The target was the UPF0102 protein E4H42_03400 from Chromatiales, used here as a sequence that may represent a single domain. Its binding site centred on a stretch of strand, flanked by helical residues and an arginine-bearing loop. The binder was a nanobody of 113 residues.

Target sequence: MEYRRTGLVGQRAEQFAFGYLQKHGLRPIARNFHRRGGEIDLIMLDGECLTFIEVRYRASTAFGSASQTVDFHKQRKIIRTAALFVAQSRRYATHTMRFDIVAIEGSEELNVEWIKDAFRPNNSTL

Starting nanobody: QVQLVESGGGLVQPGRSLRLSCAASGYDTSNLLMAWYRQAPGKQRELVASILGTDYTNYADSVKGRFTISRDNGKNTVYLQMNSLKPEDTAVYYCNVGYLDYWGQGTQVTVSS

The predicted pose of the binder on its target:
Amino acid sequence: MEYRRTGLVGQRAEQFAFGYLQKHGLRPIARNFHRRGGEIDLIMLDGECLTFIEVRYRASTAFGSASQTVDFHKQRKIIRTAALFVAQSRRYATHTMRFDIVAIEGSEELNVEWIKDAFRPNNSTL
Amino acid sequence: QVQLVESGGGLVQPGRSLRLSCAASGYDTSNLLMAWYRQAPGKQRELVASILGTDYTNYADSVKGRFTISRDNGKNTVYLQMNSLKPEDTAVYYCNVGYLDYWGQGTQVTVSS
């Protein structure tokens, strides 16, 4: 079963994830960065690392073995959108890139699982 | 062609206020981090304030409580309200879109008795 953030619940989860990541020292660059066919929820710097963050929300605790995974098609969209982000600015051309997942769980009390380096581009296109 | 145009600078007495504006054109900056920097003569450029969206703000310690950064969603414009100005606030103030590494030409703020 896959969870998808939408609407007001998704906005609350993104705000919570953003605050959490800022407390851990990440510096904001952009949010809801959109290009044709793809969107990245949060873009932040973790030191010199350019971090592209997918925020996931679940109301219950039903987990699979890889718990907060992002399917292959979504990963491809995120990776291609990140490449467009970098291509539009020379400032980040030499930064190390990382793709993280922040899983938000619960309803009245939200819990956070931050999965650093959750997926990487393969040898196909960037 | 991104253009950033700062305005609102001037000469003021200590304790007075100014409001700077940064109007962006040629690119929708609403989802990008925007910032104000300043540079006094003989000094390095320093961050003054930054904003992402309308509600995520950061300030240099030297201006906390006196300056407020804000954004108008409909005008692609970022503001810096500068209250209780001091002579050490004298500088050229620059608007910046960090993602694009674009800078305005700057607006002079001079605080003197």

All structures and outcomes described here were predicted computationally; none came from an experiment. Residues are numbered sequentially along each chain, without an antibody numbering scheme. Each variant was made from the best design up to that point, called the parent.

In the starting model, binder N31 and L33 in CDR1 formed main-chain hydrogen bonds with target strand residues R31 and I29. CDR2 lay against target F18 and the strand, while CDR3 reached the region from F85 to Y92.

The paired replacements L52V and D101E ranked far worse than the starting design. Binder L52 had rested against target F18, P28, A30 and R31, and binder D101 against target R91. The variant could not be placed reliably, and the effects of shortening one side chain and lengthening the other could not be separated.

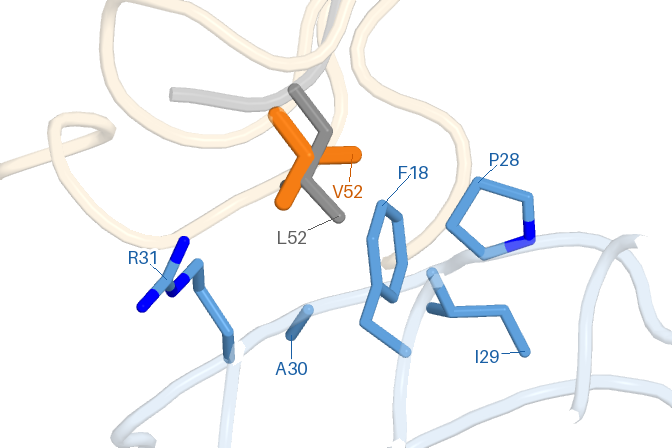
L52V beside target F18, P28, A30 and R31, with the old side chain in gray, the new one in orange and target residues in blue. These views use one predicted model apiece and draw its polar contacts as dashes; the text counts only contacts that most of the models share.

L52K alone also made predicted binding far weaker, leaving no dependable binding geometry. Lysine would bring a positive charge to a largely nonpolar patch beside target R31, a plausible source of the loss.

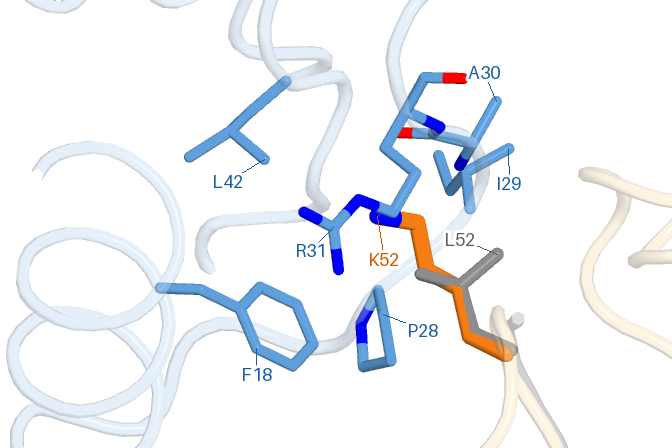
L52K, overlaid on the parent's pose, near target F18, P28 and R31.

With Y56F, predicted affinity fell sharply. Binder Y56 in CDR2 had touched target F18, and removing only its hydroxyl left the complex uncertain. No hydrogen bond had been modelled for that group, so the contacts did not explain the result.

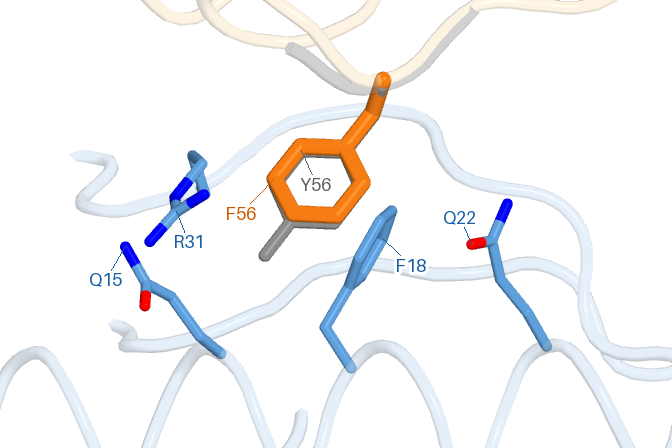
Y56F, overlaid on the parent's pose, near target Q15, F18, Q22 and R31.

T54G together with G98D made predicted binding far stronger, and this variant became the parent. Binder position 54 had no persistent target contact before or after. Binder D98 kept glycine's backbone hydrogen bond to target R91, while adding a salt bridge to R91, a hydrogen bond to Y92 and packing against both. Elsewhere, binder D55 gained a hydrogen bond to target Q15, and binder Y99 lost its bond to Q88 and its contact with Y92. The new charge pair was the likeliest explanation, although neither replacement was tested alone.

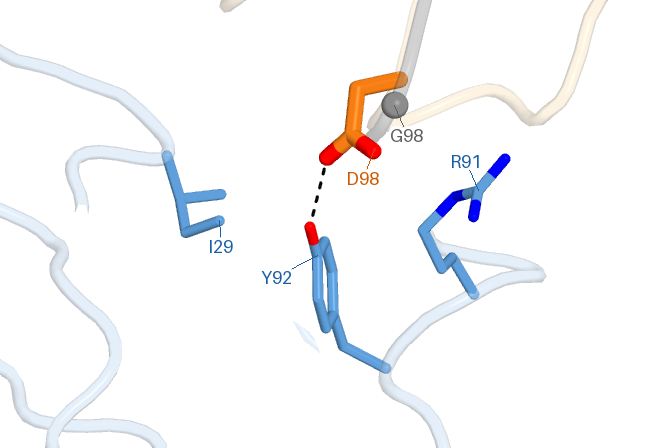
G98D with target I29, R91 and Y92.

Combining Y56I with D98R sent computed binding far down. In the parent, binder Y56 lay against target F18, Q22 and P28, and binder D98 paired with target R91; the variant had no reliable placement. Repulsion between arginines was plausible, but losing the aromatic ring may also have contributed.

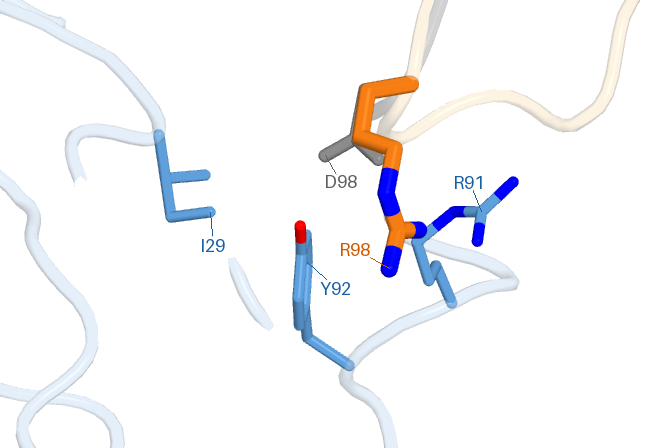
D98R, overlaid on the parent's pose, near target I29, R91 and Y92.

L52F was predicted to boost binding and was carried forward. Phenylalanine retained leucine's contacts with target F18, P28, A30 and R31 and also reached I29. Hydrogen bonds appeared from binder N31 to target R31 and from binder Y99 to target Q88. The larger nonpolar side chain probably covered this patch more fully, consistent with the poor showing of the valine and lysine variants.

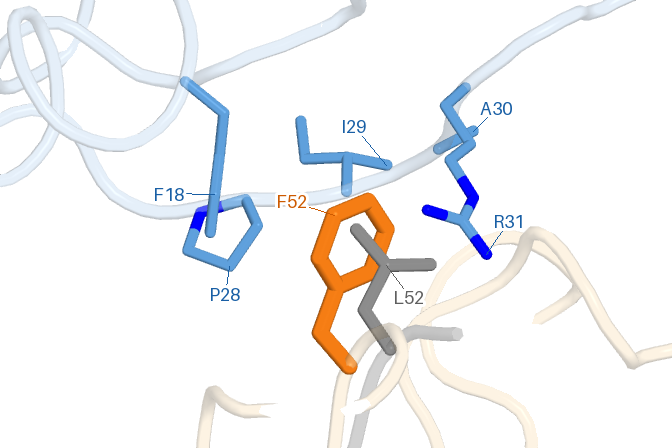
L52F with target F18, P28, I29, A30 and R31.

The N31V variant ranked far worse. Binder N31 had paired with the backbone of target R31, besides packing against that residue and hydrogen-bonding to it separately. With valine, the model found no convincing arrangement. Its branched, nonpolar side chain cannot form hydrogen bonds and may have disturbed the backbone pairing.

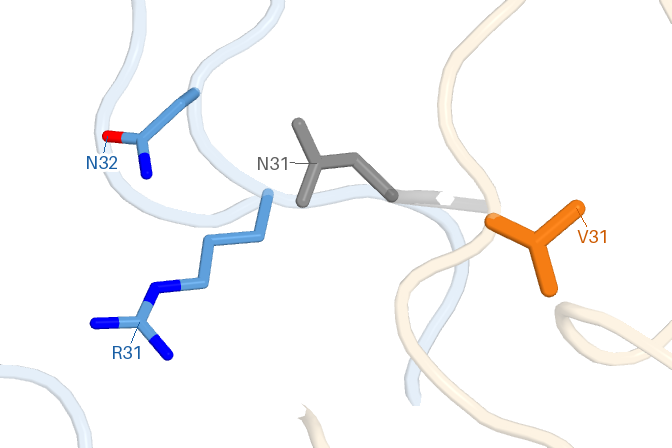
N31V with target R31 and N32.

Y99P left predicted affinity essentially unchanged, and the parent was retained. Binder Y99 had contacted target F33, F85, Q88 and S89, with hydrogen bonds to all but F33. Proline instead sat against I29, A30 and F85. Binder N96 gained a hydrogen bond to target R91, while binder N31 lost a bond to R31 and binder Y56 left F18. The new contacts may have offset those lost.

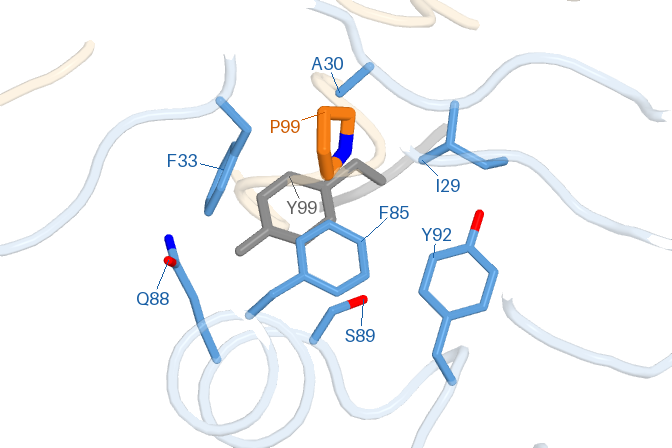
Y99P among target I29, A30, F33, F85, Q88 and S89.

Computed binding went down steeply with D101T. Binder D101 had formed a salt bridge with target R91, which neutral threonine cannot make, and the variant's orientation was uncertain. The acid at position 98 apparently did not suffice on its own.

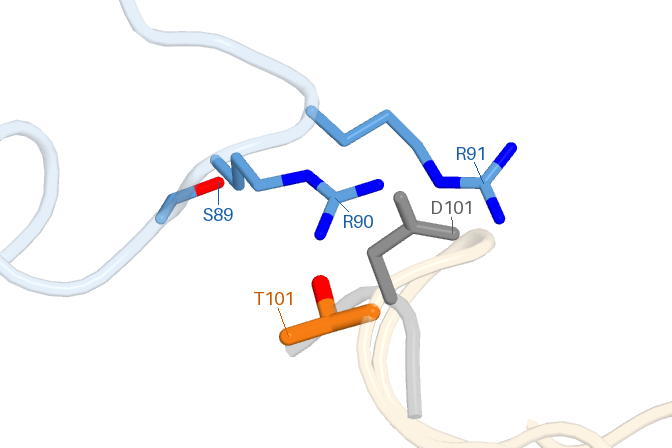
D101T, overlaid on the parent's pose, near target S89, R90 and R91.

L32I was predicted to diminish binding greatly. Both isomers touched target A30, but binder Y99 lost its hydrogen bond to the F85 backbone and its packing against Q88 and S89, while gaining contact with Y92. Branching closer to the CDR1 backbone may therefore have acted indirectly, by unsettling CDR3.

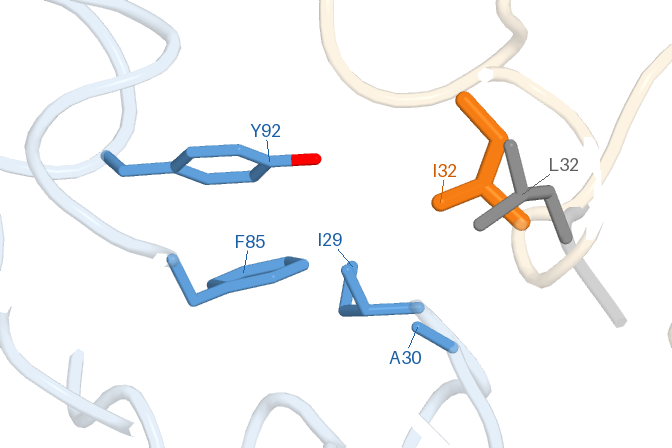
L32I with target I29, A30, F85 and Y92.

Predicted binding was weaker with Y56S. Serine still touched target F18 but no longer reached Q22 or P28, suggesting that tyrosine's reach was useful. Size was not the whole explanation, since phenylalanine had fared badly in an earlier parent.

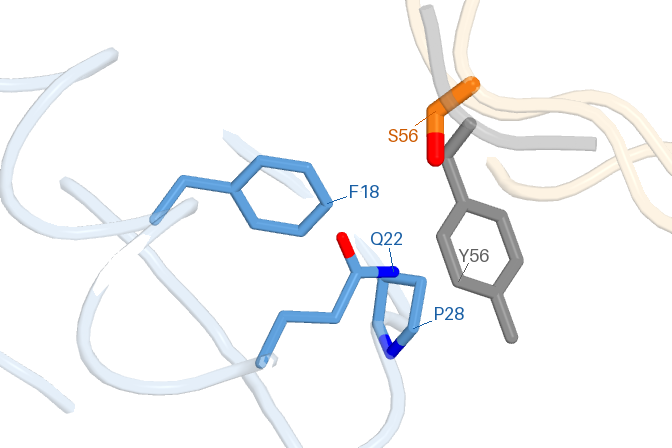
Y56S with target F18, Q22 and P28.

A variant carrying Y56F and D101Y ranked far worse. The binder shifted, with F56 meeting target Q15, F18 and R31, and Y101 touching target R91 without a salt bridge. Binder Y27 gained contacts with target Q88 and S89, and binder D28 a salt bridge to R35, but binder N31 loosened its hold on R31 and binder Y99 left F33. Both positions had already proved sensitive, so either replacement could have been responsible.

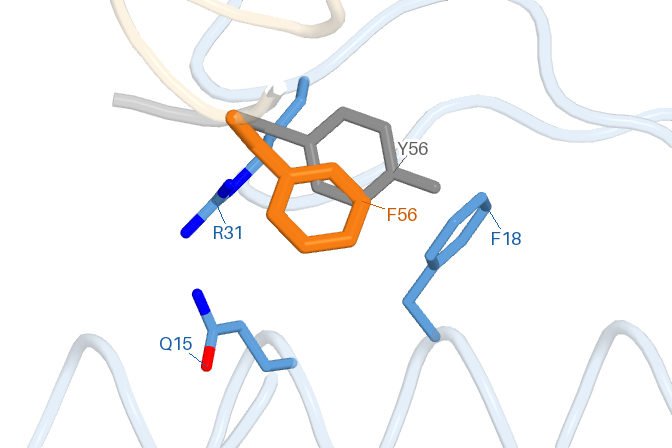
Y56F near target Q15, F18 and R31, with the parent overlaid on the variant's pose.

When Y56H was paired with Y99M, predicted affinity fell a long way. Histidine preserved tyrosine's packing and added a hydrogen bond to target Q22. Methionine stayed against target F33, F85 and Q88 but lost the hydrogen bonds to F85 and Q88, and binder D98 stopped packing against target R91. Because proline had been tolerated at position 99, the missing tyrosine bonds were not a sufficient explanation.

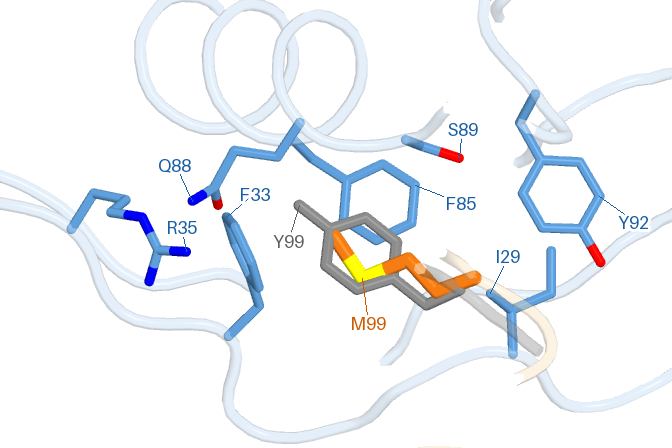
Y99M among target F33, F85, Q88 and S89.

N96D made predicted binding weaker. Binder N96 had only grazed target R91, whereas aspartate formed a salt bridge with it. With binder D98 and D101 already engaging that arginine, another acid may have cost more in repulsion and desolvation than it returned.

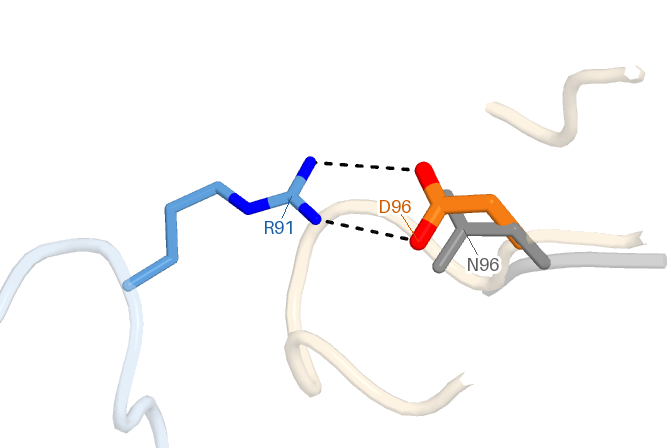
N96D with target R91.

Predicted affinity rose with Y27I, which was kept in the new parent. Binder Y27 in CDR1 had hydrogen-bonded to target R35, whereas isoleucine made no lasting target contact. Binder N96 gained a hydrogen bond to target R91, and binder Y99 gained contact with Y92 while losing its bonds to F85 and Q88. The benefit may have been indirect, as the contacts offered no clear cause.

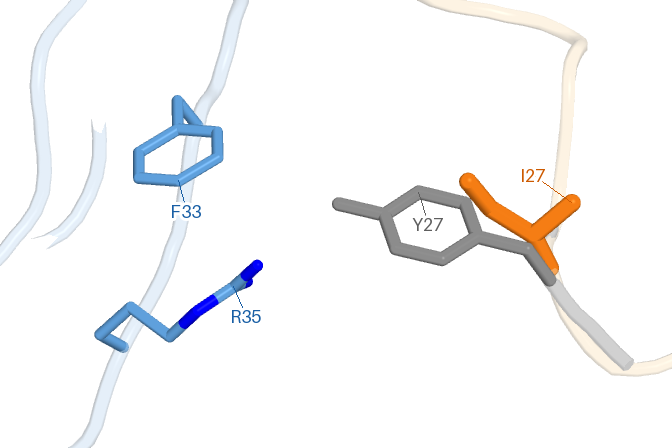
Y27I with target F33 and R35.

L100I ranked worse than this parent. Either side chain merely brushed target Q88 and R90, so the contacts left the decline unexplained.

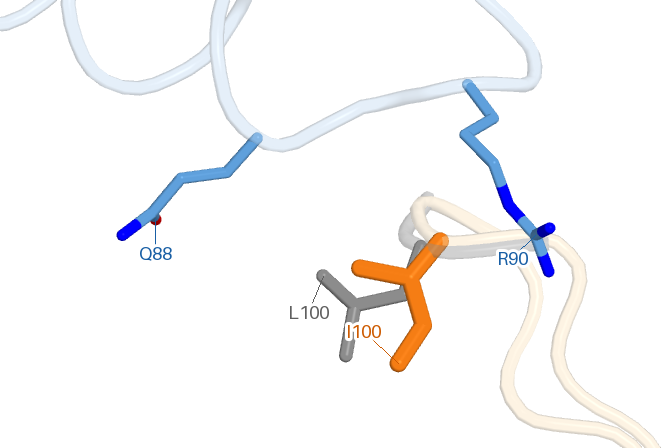
L100I with target Q88 and R90.

Computed binding held roughly steady with N58D, which was not adopted. Neither residue at this CDR2 position engaged the target consistently, which probably explained why the added charge mattered little.

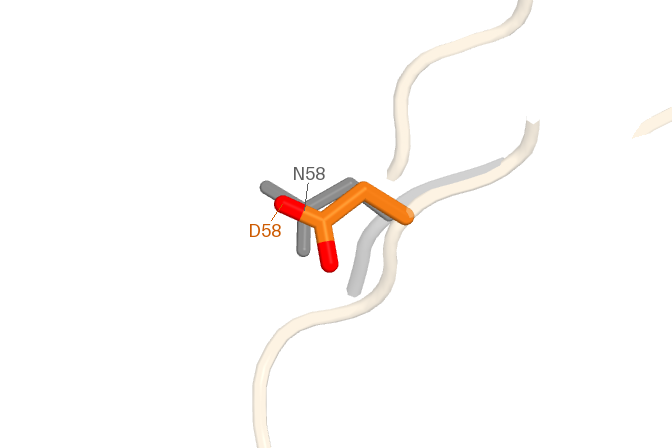
N58D, with no target residue near enough to be drawn.

D98W made predicted binding far weaker. Binder D98 had supplied a salt bridge to target R91 and a hydrogen bond to Y92, and the tryptophan variant yielded no trustworthy complex. Lost charge and added bulk were both plausible causes, as in the variant carrying arginine here.

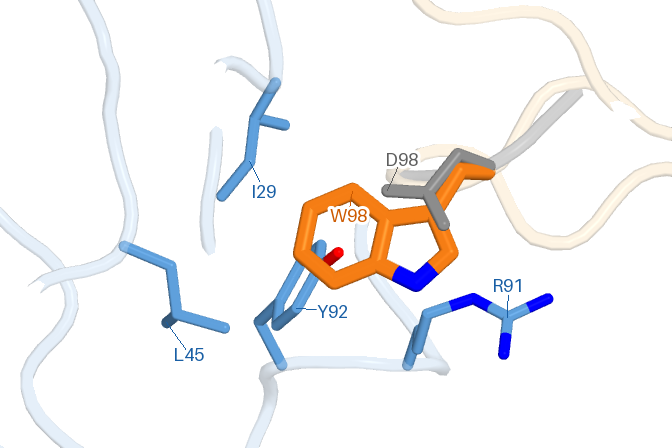
D98W, overlaid on the parent's pose, near target I29, L45, R91 and Y92.

The best design overall carried Y27I, L52F, T54G and G98D. It ranked far better than the starting nanobody, and its interface was predicted with confidence.

Final nanobody: QVQLVESGGGLVQPGRSLRLSCAASGIDTSNLLMAWYRQAPGKQRELVASIFGGDYTNYADSVKGRFTISRDNGKNTVYLQMNSLKPEDTAVYYCNVDYLDYWGQGTQVTVSS

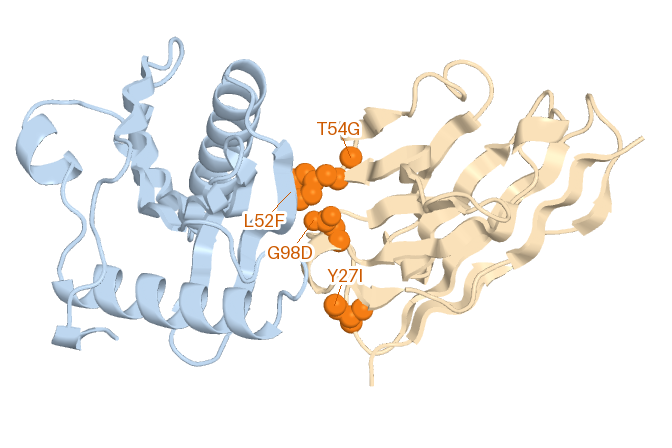
The final complex, with the target in pale blue, the binder in pale orange and side chains that differ from the start as orange spheres.

Taken together, the predictions favored a binder that paired with the target strand through the backbones of N31 and L33, with asparagine kept at 31 and leucine at 32. Over the patch around target F18 and P28, they favored a large nonpolar side chain at binder position 52, phenylalanine being the best tried, and tyrosine at 56. Target R91 was best served by aspartates at binder positions 98 and 101, with a neutral asparagine at 96. Binder Y99 covered target F33 and F85, although proline did about as well, and position 27 needed no bond to target R35. The changes to avoid were a positive charge at 52, a bulky or basic residue at 98, loss of the acid at 101, an extra acid at 96, and the β-branched replacements tried at 31, 32 and 100, however conservative they looked.